# Minibinder variants against a Mor transcription activator family protein

The target was a Mor transcription activator family protein from Gammaproteobacteria: MRLDVQQLPGSLREVIDVIGIDATLRLVEHLGGTRLYIPEAITPEHPVVAMLGHHNGFALAERFGGEQLLLPRCIAAVRAVRDASIRAQRAGGASTKKLALSHGLTERQIYAILAGGEEEESPQQELL

The starting design was a 63-residue minibinder: QDFSDMNYEEAKEAVIIVEAVIKQLKKSGKPISKKTMKELYSLLREFKRLRRKLKKELEEANQ

Folding the sequences together gives this model.
């Protein structure tokens, strides 16, 4: 565990550089806490390709083929960061359809994240 | 957001994740709302506090 944690910072940042933030967050949400072996010759049937699509799956194999990735285990933290990223991207002009596709969520889930986020006008305002 | 079950290793990982997300959003060249970036920095600050707290607890347990 200890050496794996030291390797993780570099690998995770590199994973983001290869497949982007959205796909990385999806990967960690579903496989967090595991050692993910990336085969040198990945196939369409590999769980990573099924989860992330051909482009991202093959990009991981090109960069990390023959290596293991230790993925973080913090599902609650990953979801909080995902939701904040979705709100940031929406504020920057991304459509709800694009957000749903890139994060592997339904548009209904995107609307729930945007509408029921965390920000509120302050509870005292609402009570008047 | 309830992070009360987080252990020290998880807090370290959470800091790494949110730092990487912030860095990648800044590199993207897309406009970034200050309000929504504030949300990410708030998460970062919370995870850094947890990391410090949990590190101290581990050090005290090892005495």
């Amino acid at each position: 565990m200890r050496l794996d944690v030291q390797q993780l910072p570099g690998s995770l940042r590199e994973v983001i550089d290869v497949i982007g933030i959205d796909a990385t967050l999806r990967l960690v949400e579903h496989l967090g806490g595991t050692r993910l072996y990336i085969p040198e010759a990945i196939t369409p049937e590999h769980p990573v390709v099924a989860m992330l699509g051909h482009h991202n799956g093959f990009a991981l194999a090109e960069r990390f083929g023959g290596e293991q990735l230790l993925l973080p285990r913090c599902i609650a933290a990953v979801r909080a960061v995902r939701d904040a990223s979705i709100r940031a991207q929406r504020a920057g002009g991304a459509s709800t359809k694009k957000l749903a596709l890139s994060h592997g969520l339904t548009e209904r889930q995107i609307y729930a994240i945007l509408a029921g986020g965390e920000e509120e006008e302050s509870p005292q305002q609402e009570l008047l | 957001q309830d992070f009360s079950d987080m252990n020290y290793e998880e807090a370290k990982e959470a800091v790494i994740i949110v730092e990487a997300v912030i860095k990648q959003l800044k590199k993207s060249g897309k406009p970034i709302s200050k309000k929504t970036m504030k949300e990410l920095y708030s998460l970062l600050r919370e995870f850094k506090r947890l990391r410090r707290k949990l590190k101290k607890e581990l050090e005290e347990a090892n005495q």

## The site

The binder laid two helices across a mostly helical surface. Helix 1 met a hydrophobic patch that included target I16, I21, L25 and V81, while its early glutamates reached the target loop from P72 to C74. Helix 2 followed a row of target alanines, A77, A80, A84, A88 and A91, and formed a salt bridge with target R87.

All structures, and all verdicts on whether binding rose, fell or held steady, were computed rather than measured. Each mutant was made from the running best and compared with it, beginning with the starting design.

## I17S

The I17S mutant was predicted to bind worse and was set aside. Binder I17, in helix 1, had rested against target P72 and V81, whereas the serine version could not be placed reliably on the target. A small, polar side chain was probably a poor partner for this nonpolar surface.

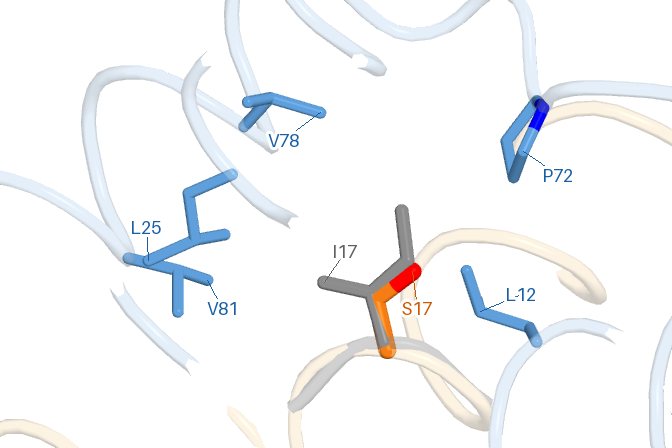
I17S laid onto the earlier pose near target P72 and V81, with the old side chain gray, the new one orange and target residues blue. Throughout, dashed lines are the polar contacts of just the one model drawn; the text follows the consensus of the predictions, so the two can differ.

## Q24W

Q24W brought a predicted loss and was not kept. The glutamine, late in helix 1, had lain against target I16 and I21. Although tryptophan offered those isoleucines more hydrophobic surface, no dependable binding arrangement emerged, suggesting that its rigid rings were hard to accommodate.

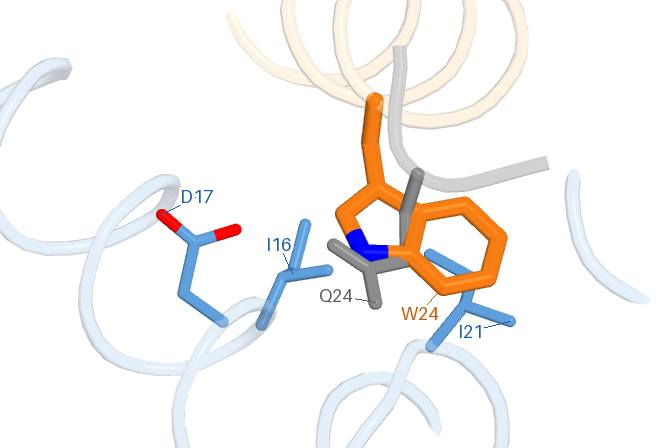
Q24W beside target I16, D17 and I21.

## V18W

For V18W the predicted effect was negative, so the starting design stood. Binder V18 had contacted target V81 from helix 1, and with tryptophan the binder's position became uncertain. Binder I17, V21 and L43 also gathered around that valine, which may have left too little room for a large side chain.

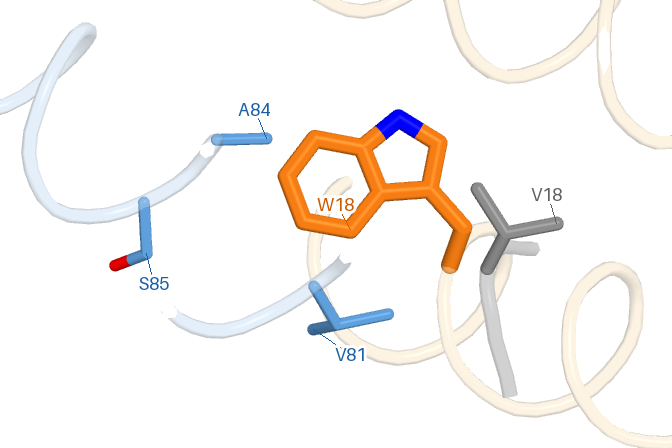
V18W with target V81, A84 and S85.

## S33P

S33P produced a large predicted gain and became the running best. Serine, in the loop between the binder's helices, had made no lasting target contact, but proline sat against target A91.

Helix 1 changed partners too. Binder E13, I17 and A20 gained contacts with target L12, L25 and I21, respectively. Binder E13 lost its hydrogen bond to the target R73 backbone, binder I17 left target P72, and binder Q24 left target I16. Proline may have helped both by adding a nonpolar contact and by stiffening the loop that oriented the helices.

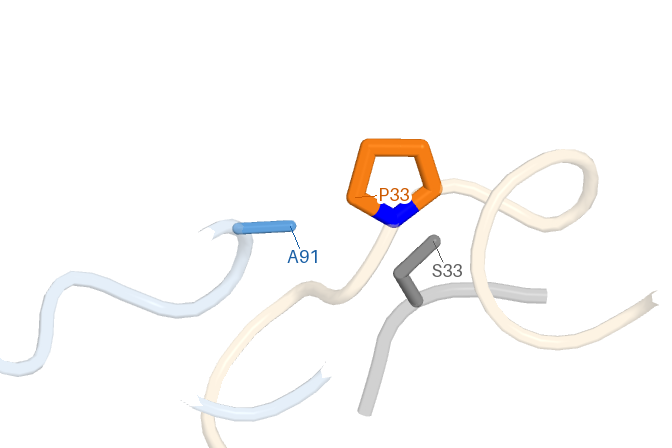
S33P next to target A91.

## I16M

With I16M, the design was predicted to bind worse, and isoleucine stayed. Binder I16 had spanned target P9, L12 and R13 from helix 1, while methionine reached only P9. The contacts that binder E13, I17 and A20 had gained with S33P also disappeared. Isoleucine's compact shape, branched close to the backbone, may have helped seat this stretch of helix.

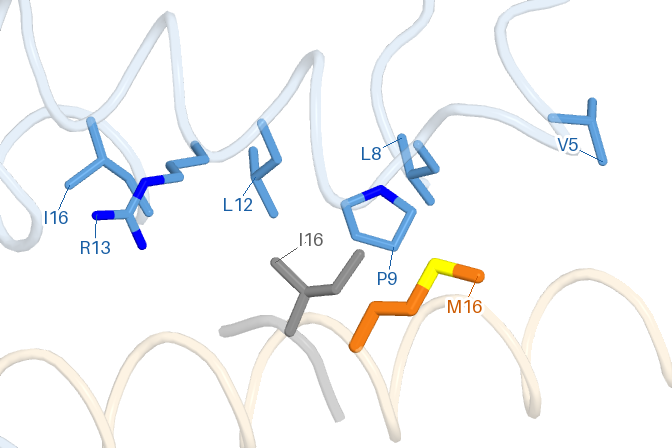
I16M among target residues including P9, L12 and R13.

## Q24Y

The Q24Y mutant showed a large predicted loss and was dropped. Tyrosine touched target I16 and I21, where glutamine had touched only I21, but the binder shifted on the site. Binder E13 and I17 returned to their earlier contacts with target R73 and P72, giving up target L12 and L25. Binder A20 lost target I21, and binder K23 approached the likewise positive target R13. As with tryptophan, an aromatic ring here seemed to disturb the wider fit.

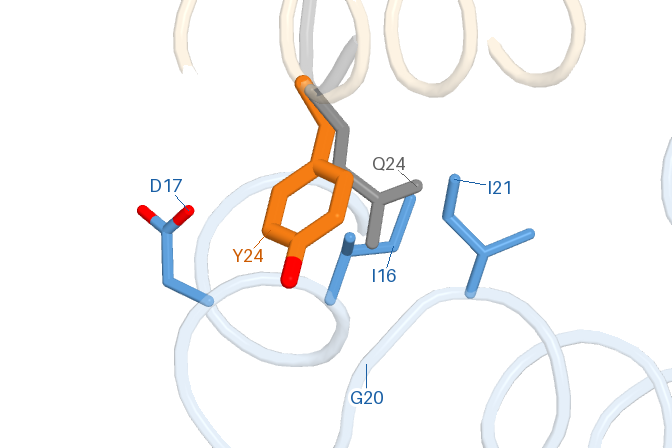
Q24Y near target I16 and I21, with the old binder laid onto the new pose.

## E39M

E39M was predicted to bind far worse, so glutamate was retained. From helix 2, binder E39 had leaned on target A84 and formed the salt bridge with target R87. The mutant gave no trustworthy model of the complex. Methionine offered similar reach without a negative charge, making the missing ion pair a likely cause.

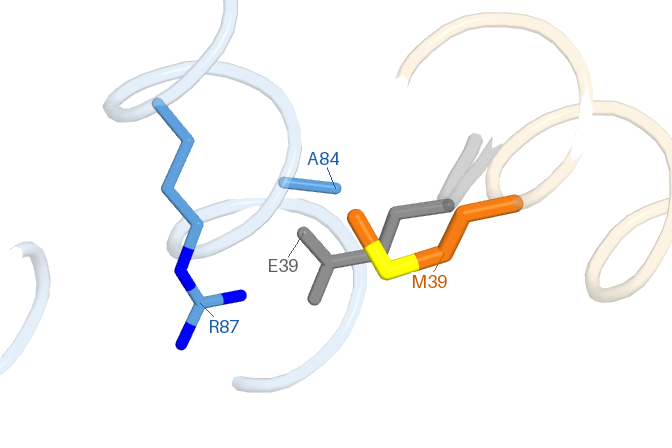
E39M facing target A84 and R87.

## L25A

The predicted effect of L25A was strongly negative, and it was not carried forward. Binder L25, in helix 1, had covered target A88 and Q89, while alanine only grazed A88. Binder E10 also lost its salt bridge to target R73, and binder I16 its contact with target L12. A like-charge pairing of binder K30 with target K98 went away, but that apparently could not make up for losing leucine's reach.

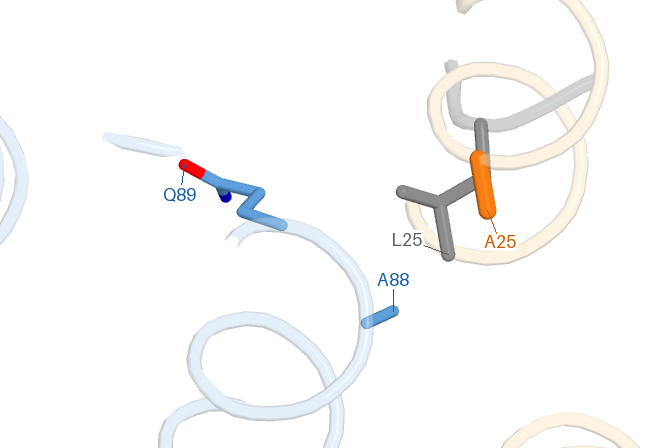
L25A opposite target A88 and Q89.

## Q1R + F47I

Together, Q1R + F47I left predicted binding about the same, and neither was adopted. Binder Q1 had brushed target A76 and A80, and arginine found no stable partner. In helix 2, F47 had engaged target A77 and V81, whereas isoleucine scarcely reached A77.

Elsewhere, binder M6 took over target C74 from binder E10, which gained target P72 and a hydrogen bond to the R73 backbone. Binder L25 lost target Q89. These changes may have offset one another, though neither substitution was tested alone.

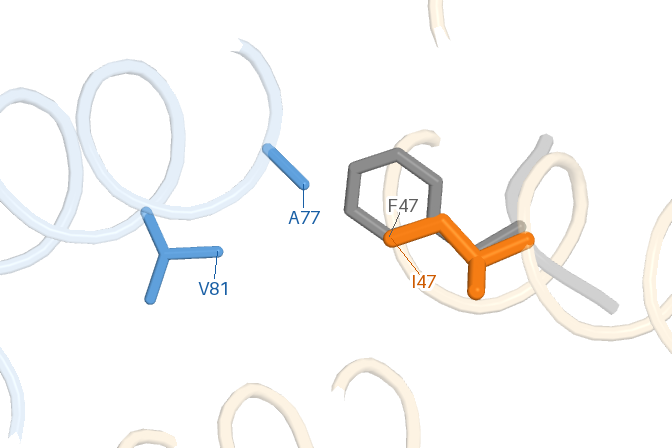
F47I alongside target A77 and V81.

## I16L

A large predicted loss followed I16L, which was discarded. Binder I16 had fitted against target P9, L12 and R13, yet its isomer leucine left the binding mode unresolved. Since methionine had also fared worse, side-chain shape appeared to matter here beyond hydrophobicity alone.

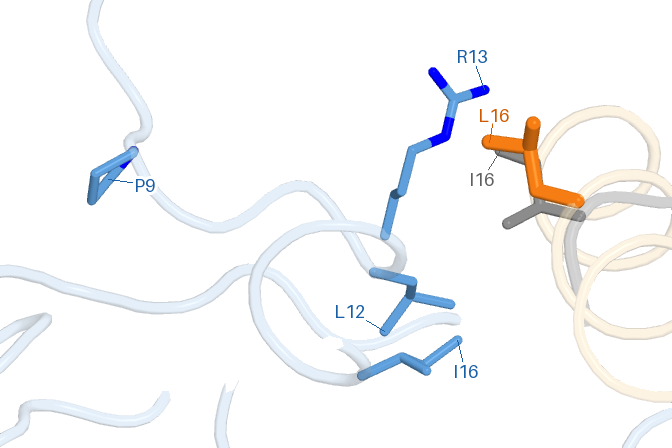
I16L with target P9, L12, R13 and I16.

## L50I

L50I made no appreciable difference to predicted binding, and the running best stayed as it was. Neither side chain at this helix 2 position held a consistent target contact. The salt bridge between binder E10 and target R73 disappeared, hinting that this particular ion pair contributed little.

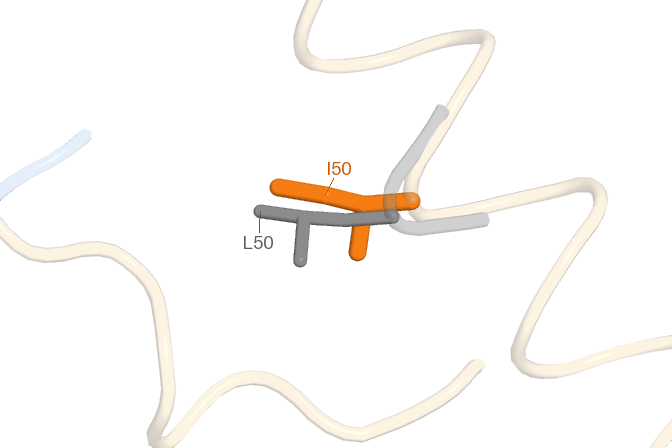
L50I, with no target residue close enough to be drawn.

## E10D

The E10D mutant was predicted to bind better and became the running best. Glutamate, early in helix 1, had contacted target R73 and C74 and formed a salt bridge with R73. Aspartate stayed against that arginine but hydrogen-bonded to its backbone instead. Binder M6 picked up target C74, and binder E13 gained a hydrogen bond to the target L12 backbone. The shorter acid may have let this end of the helix settle more snugly.

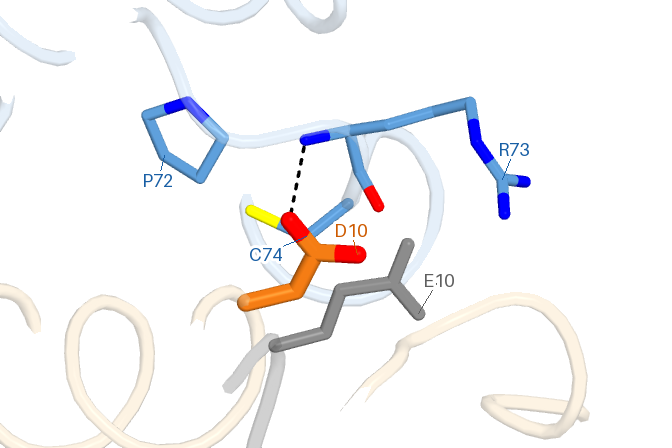
E10D beside target P72, R73 and C74.

## I17Q

I17Q had a strongly negative predicted effect and was rejected. Binder I17 had by then nestled among target L25, V78 and V81, and with glutamine the complex could not be modelled with confidence. As with serine, the likely difficulty was placing a polar group among side chains unable to hydrogen-bond with it.

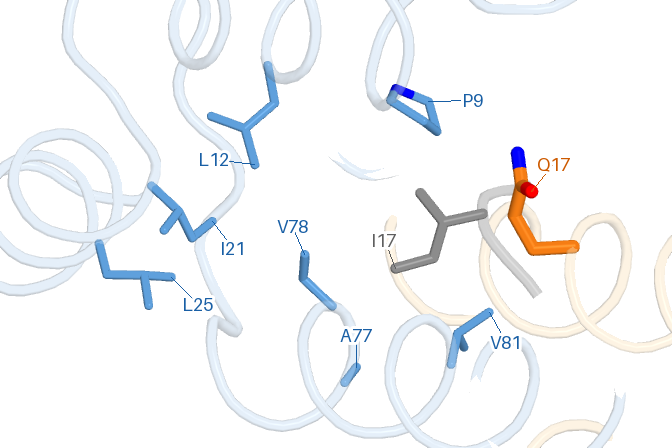
I17Q amid target residues including L25, V78 and V81.

## D5L + L25F

Combining D5L + L25F gave a predicted loss, so neither was kept. Binder D5, in the N-terminal loop, had formed a salt bridge with target R73, which leucine only skimmed. Phenylalanine widened the contact of binder position 25 from target A88 to include S85 and Q89, while binder Q24 lost target I21. The missing charge, the bulkier ring or both could have been responsible.

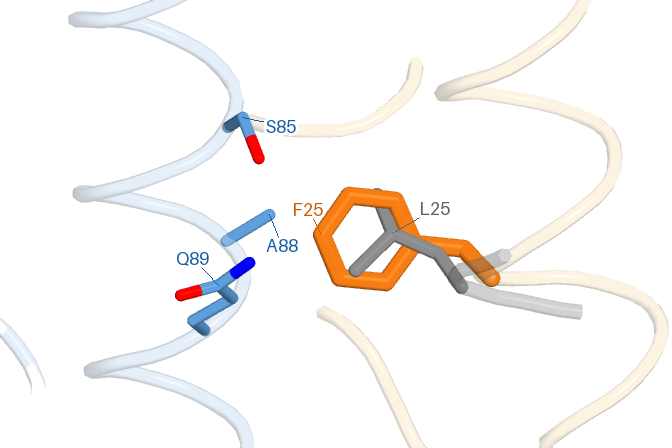
L25F near target S85, A88 and Q89.

## D5E

Predicted binding was essentially unchanged by D5E, and aspartate remained. In place of the salt bridge to target R73, glutamate lay along that residue and hydrogen-bonded to the backbone of target I75. The binder's loop seemed to have traded one polar interaction for another of similar worth.

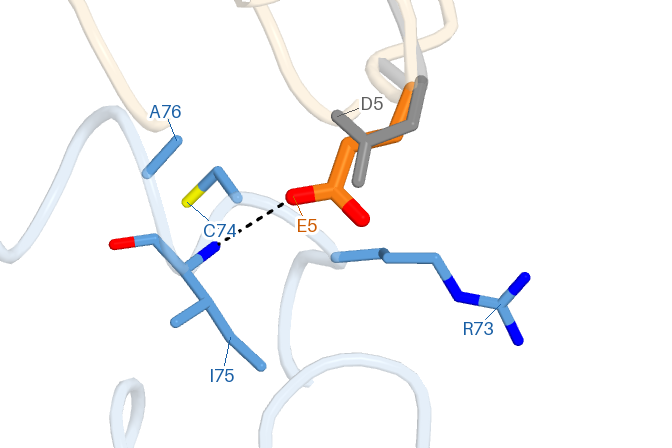
D5E with target R73, C74, I75 and A76.

## I17L

I17L yielded a predicted gain and was carried forward. Isoleucine had contacted target L25, V78 and V81, while leucine kept target L25 and exchanged the valines for target L12. Unlike serine and glutamine, it preserved the position's hydrophobic character, and branching farther from the backbone may have suited the space between the target leucines.

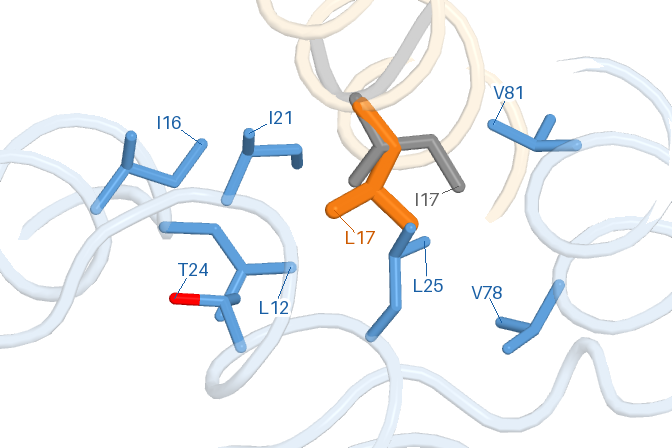
I17L among target residues including L12, L25, V78 and V81.

## E9W + L43V

The E9W + L43V mutant was predicted to bind much worse and was set aside. Binder E9, in helix 1, had lacked a regular partner, whereas tryptophan reached target L70, L71 and P72. In helix 2, shortening L43 to valine kept target A80 but lost target V81.

Binder T36 gained target A84, but binder F3 came away from target A77 and A80, and binder M6 from A77. Loosening the N-terminal loop may have outweighed the added contacts, although the loss could not be assigned to either substitution.

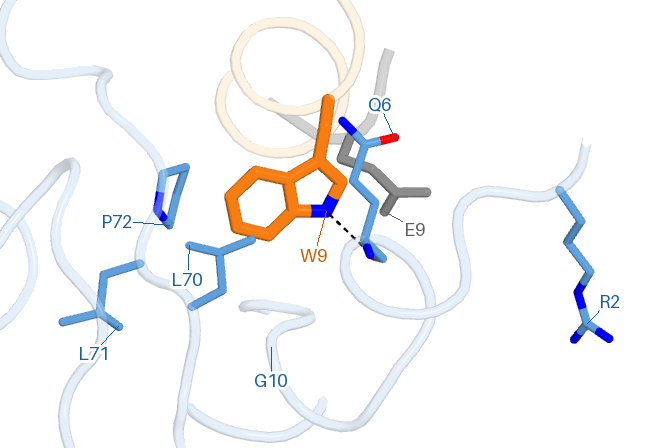
E9W near target residues including L70, L71 and P72.

## V18A + T36N

For V18A + T36N the predicted effect was positive, and both entered the running best. Binder V18 had pressed against target V81, which alanine touched only lightly. In helix 2, asparagine met target A88 just as threonine had. These contacts did not explain the gain, and neither substitution could be credited alone.

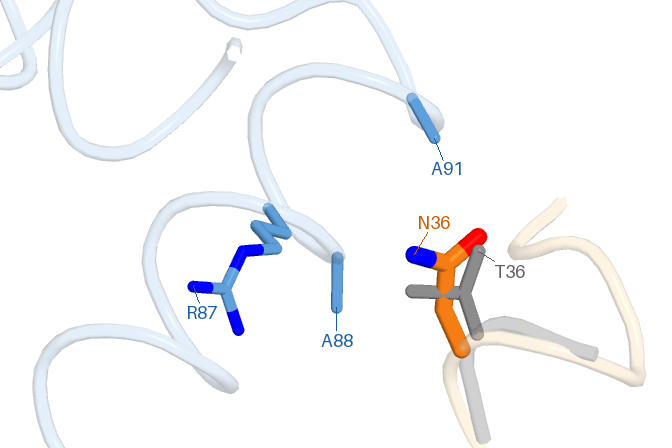
T36N beside target R87, A88 and A91.

## The final design

The best design overall carried E10D + I17L + V18A + S33P + T36N. It was predicted to bind far better than the start, and its interface was modelled with confidence.

Its sequence was: QDFSDMNYEDAKEAVILAEAVIKQLKKSGKPIPKKNMKELYSLLREFKRLRRKLKKELEEANQ

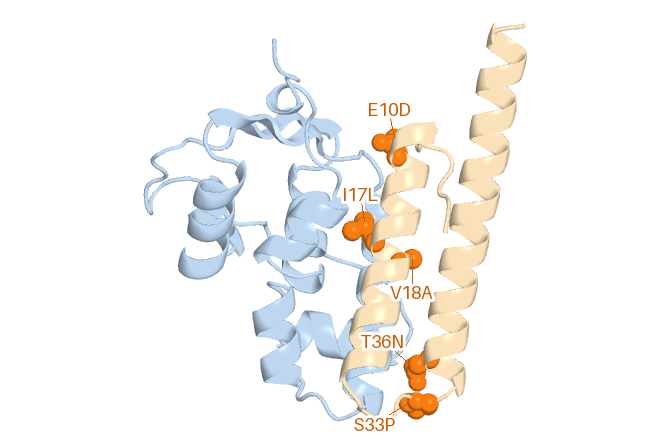
The whole final complex, with the target pale blue, the binder pale orange and side chains that differ from the start as orange spheres.

## What this target wants from a binder

The predictions favored closely fitted aliphatic side chains on helix 1. At binder position 16, against target L12 and R13, isoleucine outperformed methionine and leucine. Position 17 did best with leucine, between target L12 and L25, and poorly with polar residues. Binder position 25 appeared to need leucine's reach toward target A88. Binder V21 and L40 also lined the hydrophobic interface but were never varied.

Around this core, the predictions favored proline at binder position 33 against target A91, aspartate at position 10 for the target R73 backbone, and glutamate at position 39 opposite target R87. Binder A18 and N36 were supported only as a pair. Binder position 5 accepted either acid, and position 50 either leucine or isoleucine.

The predictions argued against large aromatics at binder positions 18 and 24, removing the charge at 39 and, less certainly, disturbing the contacts of binder F3, M6 and L43 along target A77 to V81. Extra contact at one position was no assurance of a predicted gain when the surrounding fit suffered.